Single replacements in a minibinder for a SWIM-type domain-containing protein

The target was a SWIM-type domain-containing protein from Planctomycetota.

Target sequence, possibly one domain of the protein: MENVKAPTRTIRLVRPPNADGVGVFCLDIDGKCQFYTFLEIRCEIGGRGFAVHRLGQGELYHVRVGAPENTSCECLGFLRWGRCKHIAGLAALIRKGELPTRL

Starting binder sequence: GKYVTLRFYFPPDDADDDDGPPPAAGRMREVRFDTSWPNMPEAIRRLIRRFMRRARRKYGDDADKYFEIQ

Predicted complex (target, then binder):
């Protein structure tokens, strides 16, 4: 059950992966869009790996998506809670069938 | 495949905005990252800096007493 003060979050695939494999998604949090480029990368330790770059921030993140034991992200939310918006967003795109099959 | 493991200790903190009741004792978090990913040492250094900045804001001069980074 969501509490009354939880922010509204939506995920949108802004651009599907191009010929080079690079796509763009947006996380909309309370009306503010955060744009990310993403590129699937080979993952050797379980899950699906993505190189993720938040536009306007200049930082490259590595996000791993899959079963709970096969997830990771380099954000503080993941370190603290074992989950984060970046993992959740990519997982949602995968569930919706909006990303190509695994590399 | 090859990975690196980072370990962080999160002390009990009743003032935090946790999703549930605070734990009775501190919590060790262990996370693994694939070492074959590009720029991984740089990403880890950035993560540690962000972690320490937040810890100093929350715990002051005692921040490094609550965290162990391998």
């Amino acid at each position: 059950m969501e509490n009354v003060k939880a922010p509204t979050r939506t995920i949108r695939l802004v651009r599907p992966p191009n010929a080079d494999g690079v796509g763009v998604f947006c996380l909309d949090i309370d009306g503010k869009c955060q744009f990310y480029t993403f590129l699937e990368i080979r993952c050797e330790i379980g899950g699906r790996g993505f190189a993720v770059h938040r536009l306007g921030q200049g930082e490259l993140y590595h996000v791993r998506v899959g079963a709970p034991e096969n997830t990771s992200c380099e954000c503080l939310g993941f370190l603290r809670w074992g989950r984060c918006k970046h993992i959740a967003g990519l997982a949602a795109l995968i569930r919706k069938g909006e990303l190509p099959t695994r590399l | 495949g090859k990975y690196v493991t980072l370990r962080f200790y999160f002390p009990p903190d009743d003032a935090d905005d946790d999703d549930g009741p605070p734990p009775a004792a501190g919590r060790m978090r262990e996370v693994r990252f694939d070492t074959s990913w590009p720029n991984m040492p740089e990403a880890i250094r950035r993560l540690i800096r962000r972690f320490m900045r937040r810890a100093r804001r929350k715990y002051g001069d005692d921040a490094d007493k609550y965290f162990e980074i391998q």

All structures and effects on binding were computed rather than measured, reflecting how each predicted interface was judged.

With Trp37 to His in place in the binder, predicted binding was weaker than for the parent, the best design so far. From its loop, the tryptophan had packed against target Ile41, Cys43, His62 and Arg64 and hydrogen-bonded to the backbone of Arg42. The mutant could not be placed reliably on the target, perhaps because the smaller, more polar histidine could not cover that patch.

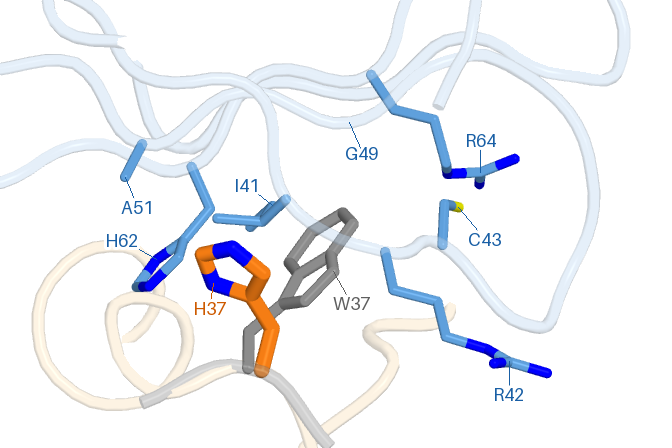
Trp37 to His, overlaid on the parent's pose, with the old side chain gray, the new one orange, and target residues including Ile41, Arg42, Cys43, His62 and Arg64 blue. Here and below, any dashes link polar atoms that lie close in one sampled model; some don't hold up in repeat predictions, and the text doesn't count them.

The binder's helix was altered by Ala43 to Leu, and its predicted grip loosened. Alanine had only grazed target His62 and Glu74, and with leucine the binding geometry became uncertain. There may have been too little room for a larger side chain.

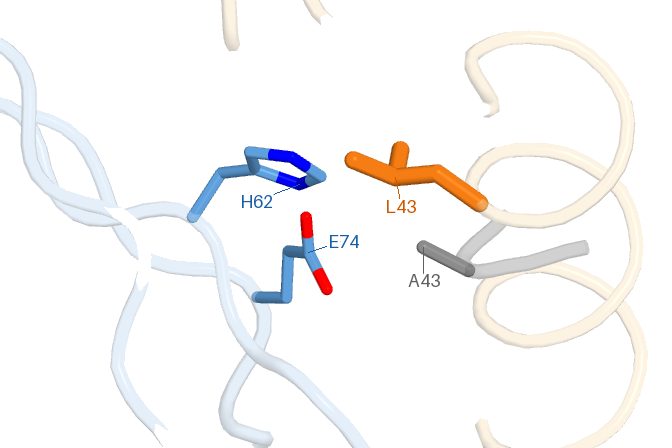
Ala43 to Leu beside target His62 and Glu74.

Owing to Pro38 to Leu in a binder loop, the modelled complex weakened greatly. The proline's backbone had hydrogen-bonded to target His62, whereas the mutant had no dependable docked position. Leucine has the same backbone carbonyl, so the loss probably arose from its different bulk or from giving up the ring that restrained the loop.

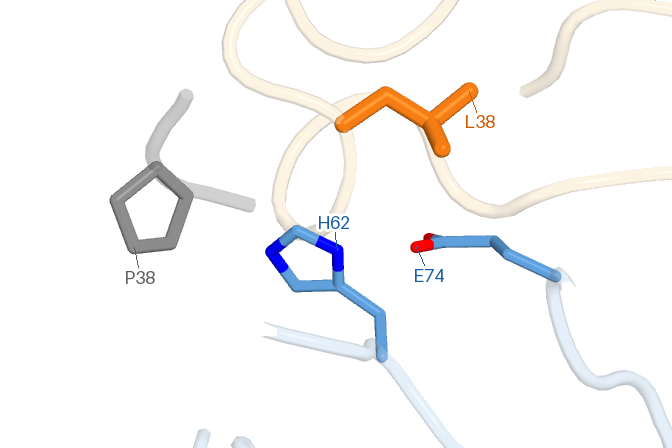
Pro38 to Leu, overlaid on the parent's pose, with target His62 and Glu74.

With Phe8 to Gln in the binder's first strand, computed binding was far weaker than for the parent. The phenyl ring had rested against target Leu79, and without it no convincing complex emerged. A polar amide was presumably a poor partner for that hydrophobic side chain.

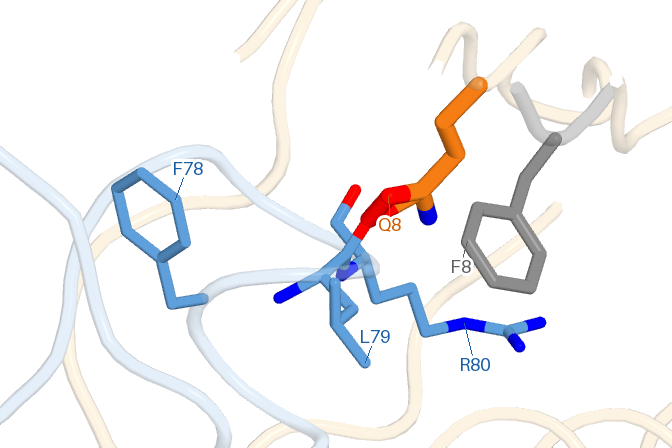
Phe8 to Gln with target Phe78, Leu79 and Arg80.

The binder's helix was changed by Leu47 to Tyr, and its expected hold slackened. Leucine had lain against target Glu74 and Leu79, while the mutant's placement was unreliable. The longer, rigid ring and its hydroxyl may not have fitted the same space. The starting design remained the parent.

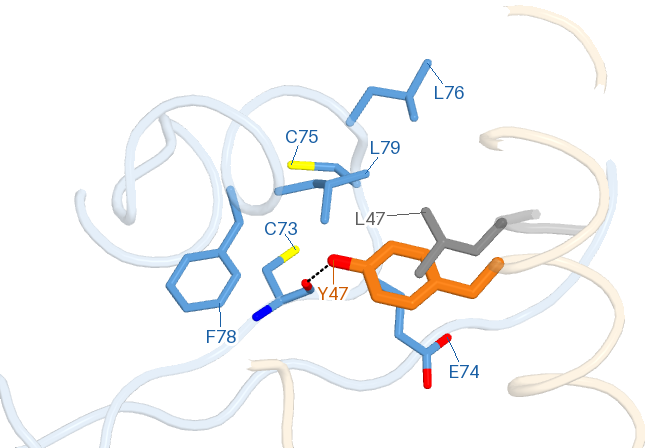
Leu47 to Tyr among target residues including Glu74, Leu76, Phe78 and Leu79.

As a result of Gly1 to Ser at the binder's amino terminus, the predicted complex strengthened. Glycine had brushed target Glu44 and Ile45, and serine made no lasting contact, so the local contacts did not explain the gain. Elsewhere, binder Trp37 picked up target Ile45 and binder Asn39 met target Leu60. Binder Arg32 lost its backbone hydrogen bond to target Arg64, and binder Phe33 left target Ser72 and Cys73. Ser1 was carried forward.

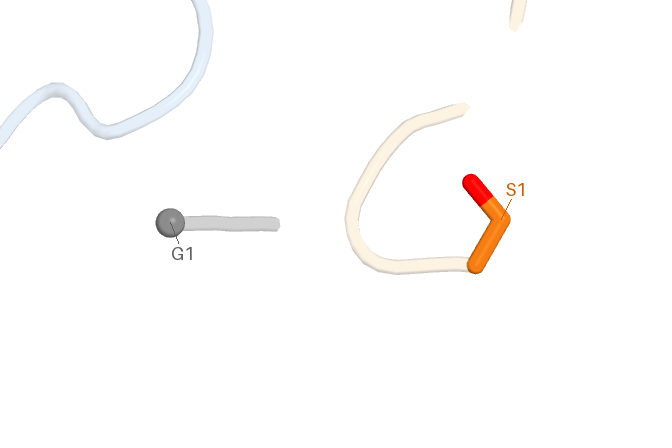
Gly1 to Ser, with the parent overlaid on the new pose and no target residue near enough to draw.

With Arg54 to Trp in the binder's helix, predicted binding was stronger than for the parent. Arginine had pressed against target Arg80, bringing positive charges together. Tryptophan packed against both Leu76 and Arg80 of the target, probably relieving the repulsion while offering a broad ring suited to leucine and arginine alike. Binder Pro23 also reached target Trp81, and binder Arg50 reached target Cys75. Trp54 joined Ser1 in the parent.

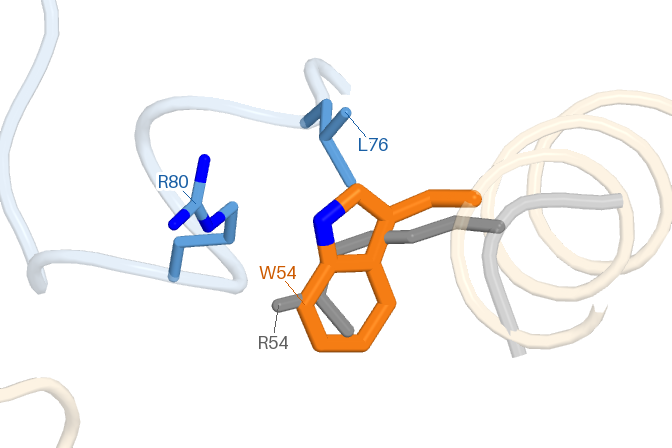
Arg54 to Trp beside target Leu76 and Arg80.

Owing to Phe8 to Tyr in the binder's first strand, the computed complex weakened sharply. Tyrosine kept the packing against target Leu79 and even added a hydrogen bond to its backbone. Some contacts formed along the binder's second strand, but binder Phe10 parted from target Leu79, binder Pro23 left target Trp81, and binder Arg29 lost its bond to the backbone of target Phe78. Together with the glutamine mutant, this suggested that position 8 tolerated polar groups poorly, even when they found a partner.

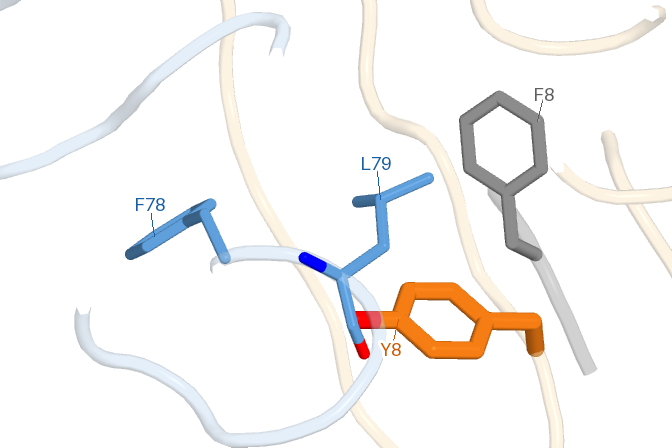
Phe8 to Tyr with target Phe78 and Leu79.

The binder's second strand was altered by Arg29 to Val, which loosened its modelled grip. Arginine had packed against target Phe78 and Leu79 and hydrogen-bonded to the backbone of both. Valine, short and without side-chain donors, retained only the packing against Leu79. Binder Pro23 also lost target Trp81, and a new bond from binder Arg27 to the backbone of target Arg80 apparently did not compensate.

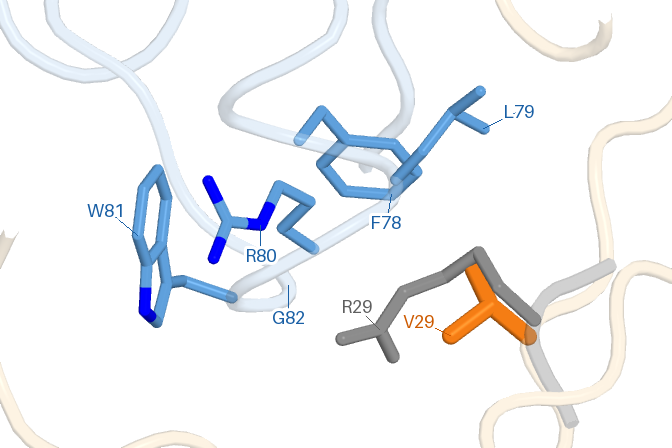
Arg29 to Val alongside target Phe78 through Gly82.

With the loop replacement Trp37 to His, now in the parent carrying Ser1 and Trp54, predicted binding was far weaker. Tryptophan had engaged target Ile41, Ile45, His62, Arg64 and the backbone of Arg42, but histidine held no persistent contact and the binder shifted. Binder Tyr3 left target Ile45 and binder Arg29 left target Phe78, although new polar contacts appeared, including a salt bridge from binder Arg46 to target Glu74. The large indole ring seemed to anchor the whole arrangement.

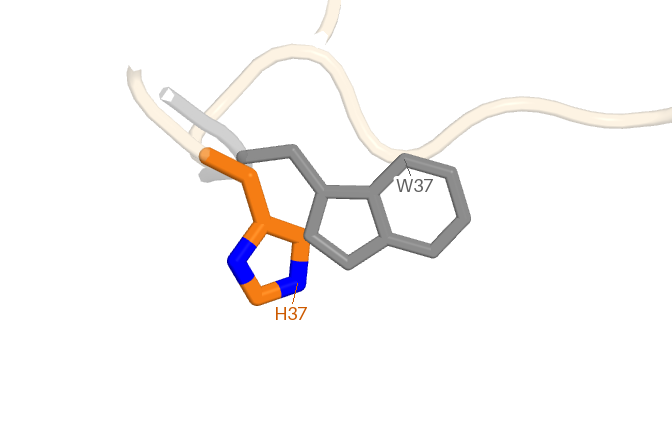
Trp37 to His, with the parent overlaid on the new pose and no target residue within drawing range.

A binder loop was altered by Pro21 to Met, and the predicted grip stayed much as it was. Proline had only skimmed target Trp81, and methionine found no steady partner. Binder Pro23 lost its packing against the same tryptophan, suggesting that this contact mattered little. The parent was retained.

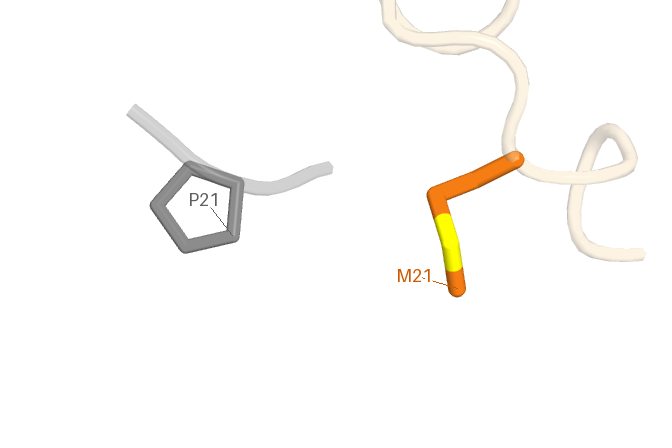
Pro21 to Met, with the parent superimposed on the new pose and no target residue close enough to show.

After Pro22 to Val in the same binder loop, the modelled complex held about as before. Again a glancing contact with target Trp81 vanished, along with the packing of binder Pro23, as might be expected at the fringe of an interface. The replacement was not kept.

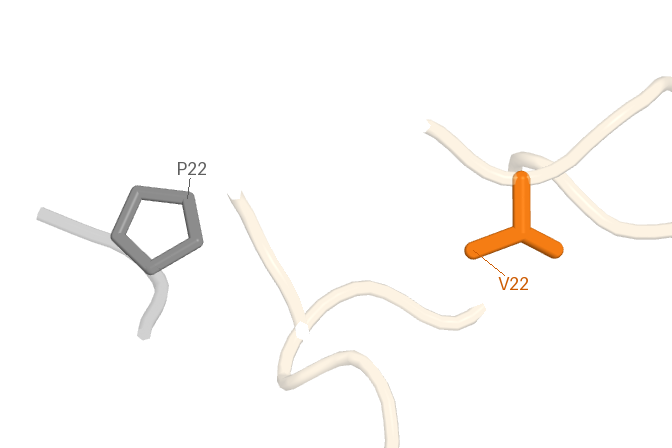
Pro22 to Val, with the parent laid over the new pose and the target too distant to draw.

With Asp13 to Glu in a binder loop, computed binding was about the same as for the parent. Aspartate had scarcely reached target Arg80, and the longer glutamate formed no stable contact despite its complementary charge. Binder Arg27 gained a hydrogen bond to the backbone of target Arg80 without evident benefit, and Asp13 stayed.

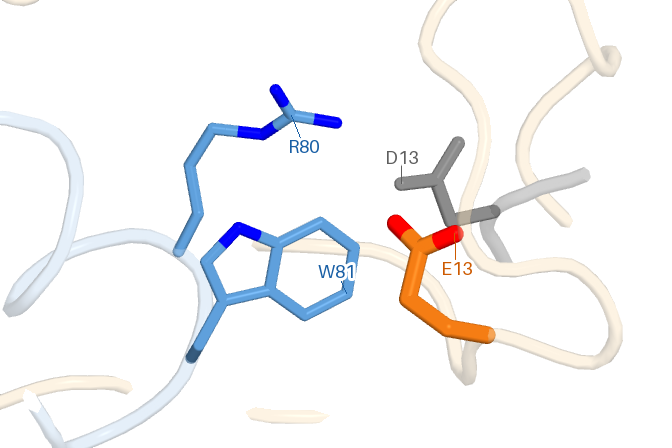
Asp13 to Glu near target Arg80 and Trp81.

The binder's helix was altered by Met40 to Ala, and its predicted grip tightened. Both side chains made only marginal contact with target His62. Nearby, however, binder Arg32, Phe33 and Trp37 gained packing against target Ile45, His62 and Cys43, respectively, while binder Asp34 lost its hydrogen bond to the backbone of target Glu44. Removing bulk may have let these neighbours settle closer. Ala40 was carried forward.

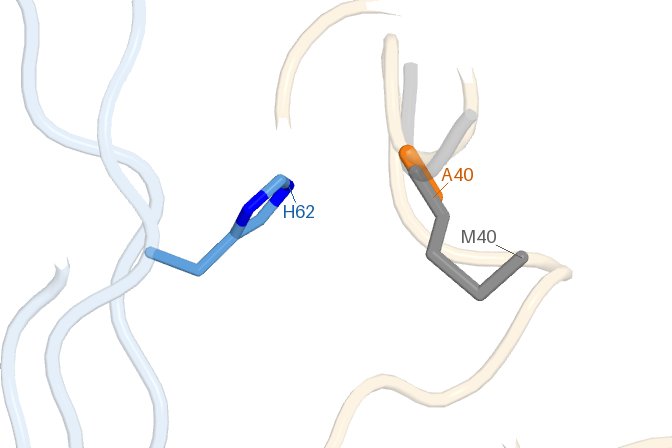
Met40 to Ala beside target His62.

Following Arg46 to Lys in the binder's helix, the computed complex remained about as stable. Arginine had packed against target Glu59, formed a salt bridge with it and hydrogen-bonded to the backbone of target Leu60. Lysine kept the charge but merely brushed target Gly58 and Glu59, so those polar links may have contributed little overall. The parent kept Arg46.

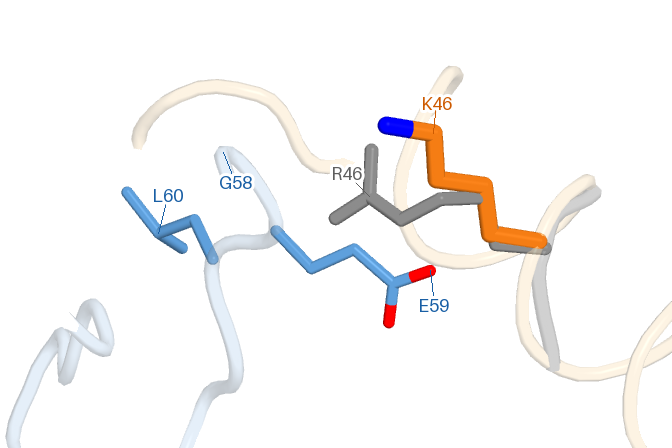
Arg46 to Lys with target Gly58, Glu59 and Leu60.

With Tyr3 to Val in the binder's first strand, predicted binding roughly matched the parent's. Tyrosine had hydrogen-bonded to target Glu44 and leaned on target Ile45, which valine hardly reached. Binder Arg32 also came near the like-charged target Arg64. The contacts did not explain this tolerance, and Tyr3 was retained.

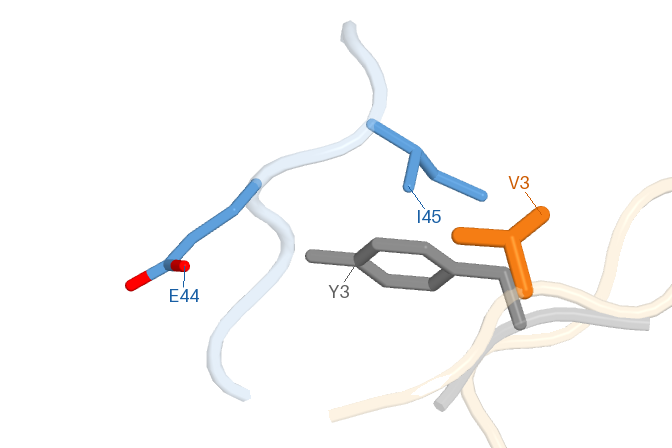
Tyr3 to Val beside target Glu44 and Ile45.

The binder's second strand was changed by Arg32 to Ile, leaving its expected hold about the same. Both residues packed against target Ile45, suggesting that this contact relied on hydrocarbon surface more than charge. The replacement was not adopted.

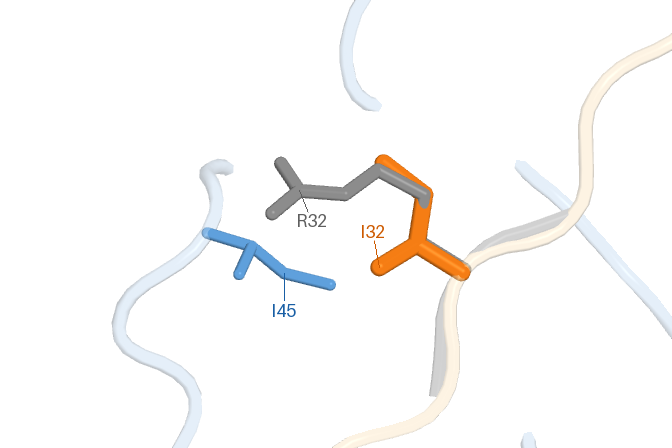
Arg32 to Ile next to target Ile45.

The best design combined Gly1 to Ser, Met40 to Ala and Arg54 to Trp. Its interface was modelled with confidence, and its predicted binding was far stronger than that of the starting design.

Final binder sequence: SKYVTLRFYFPPDDADDDDGPPPAAGRMREVRFDTSWPNAPEAIRRLIRRFMRWARRKYGDDADKYFEIQ

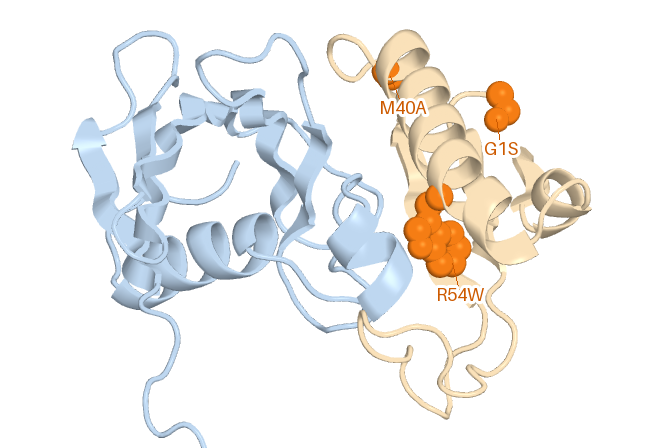
The whole final complex, with the target pale blue, the binder pale orange, and the replaced side chains Ser1, Ala40 and Trp54 as orange spheres.

Against this target, the predictions favored a binder that covered two patches. At the patch around target Ile41, Ile45, His62 and Arg64, they favored the large ring of binder Trp37, followed by a rigid Pro38, with small alanines at positions 40 and 43. Along target Leu76 to Arg80, they favored a nonpolar phenylalanine at binder position 8, a leucine at 47, a long hydrogen-bond donor such as arginine at 29, and a tryptophan at 54. Binder Phe10, Val31, Phe33, Arg50 and Phe51 also lined the interface but were not tested. Serine was preferred to glycine at position 1 for no clear reason, while positions 3, 13, 21, 22, 32 and 46 tolerated the replacements tried.

The predictions disfavored a smaller ring at binder position 37, leucine at 38, polar groups at 8, a short side chain at 29, extra bulk at 40, 43 or 47, and a positive charge at 54 facing target Arg80.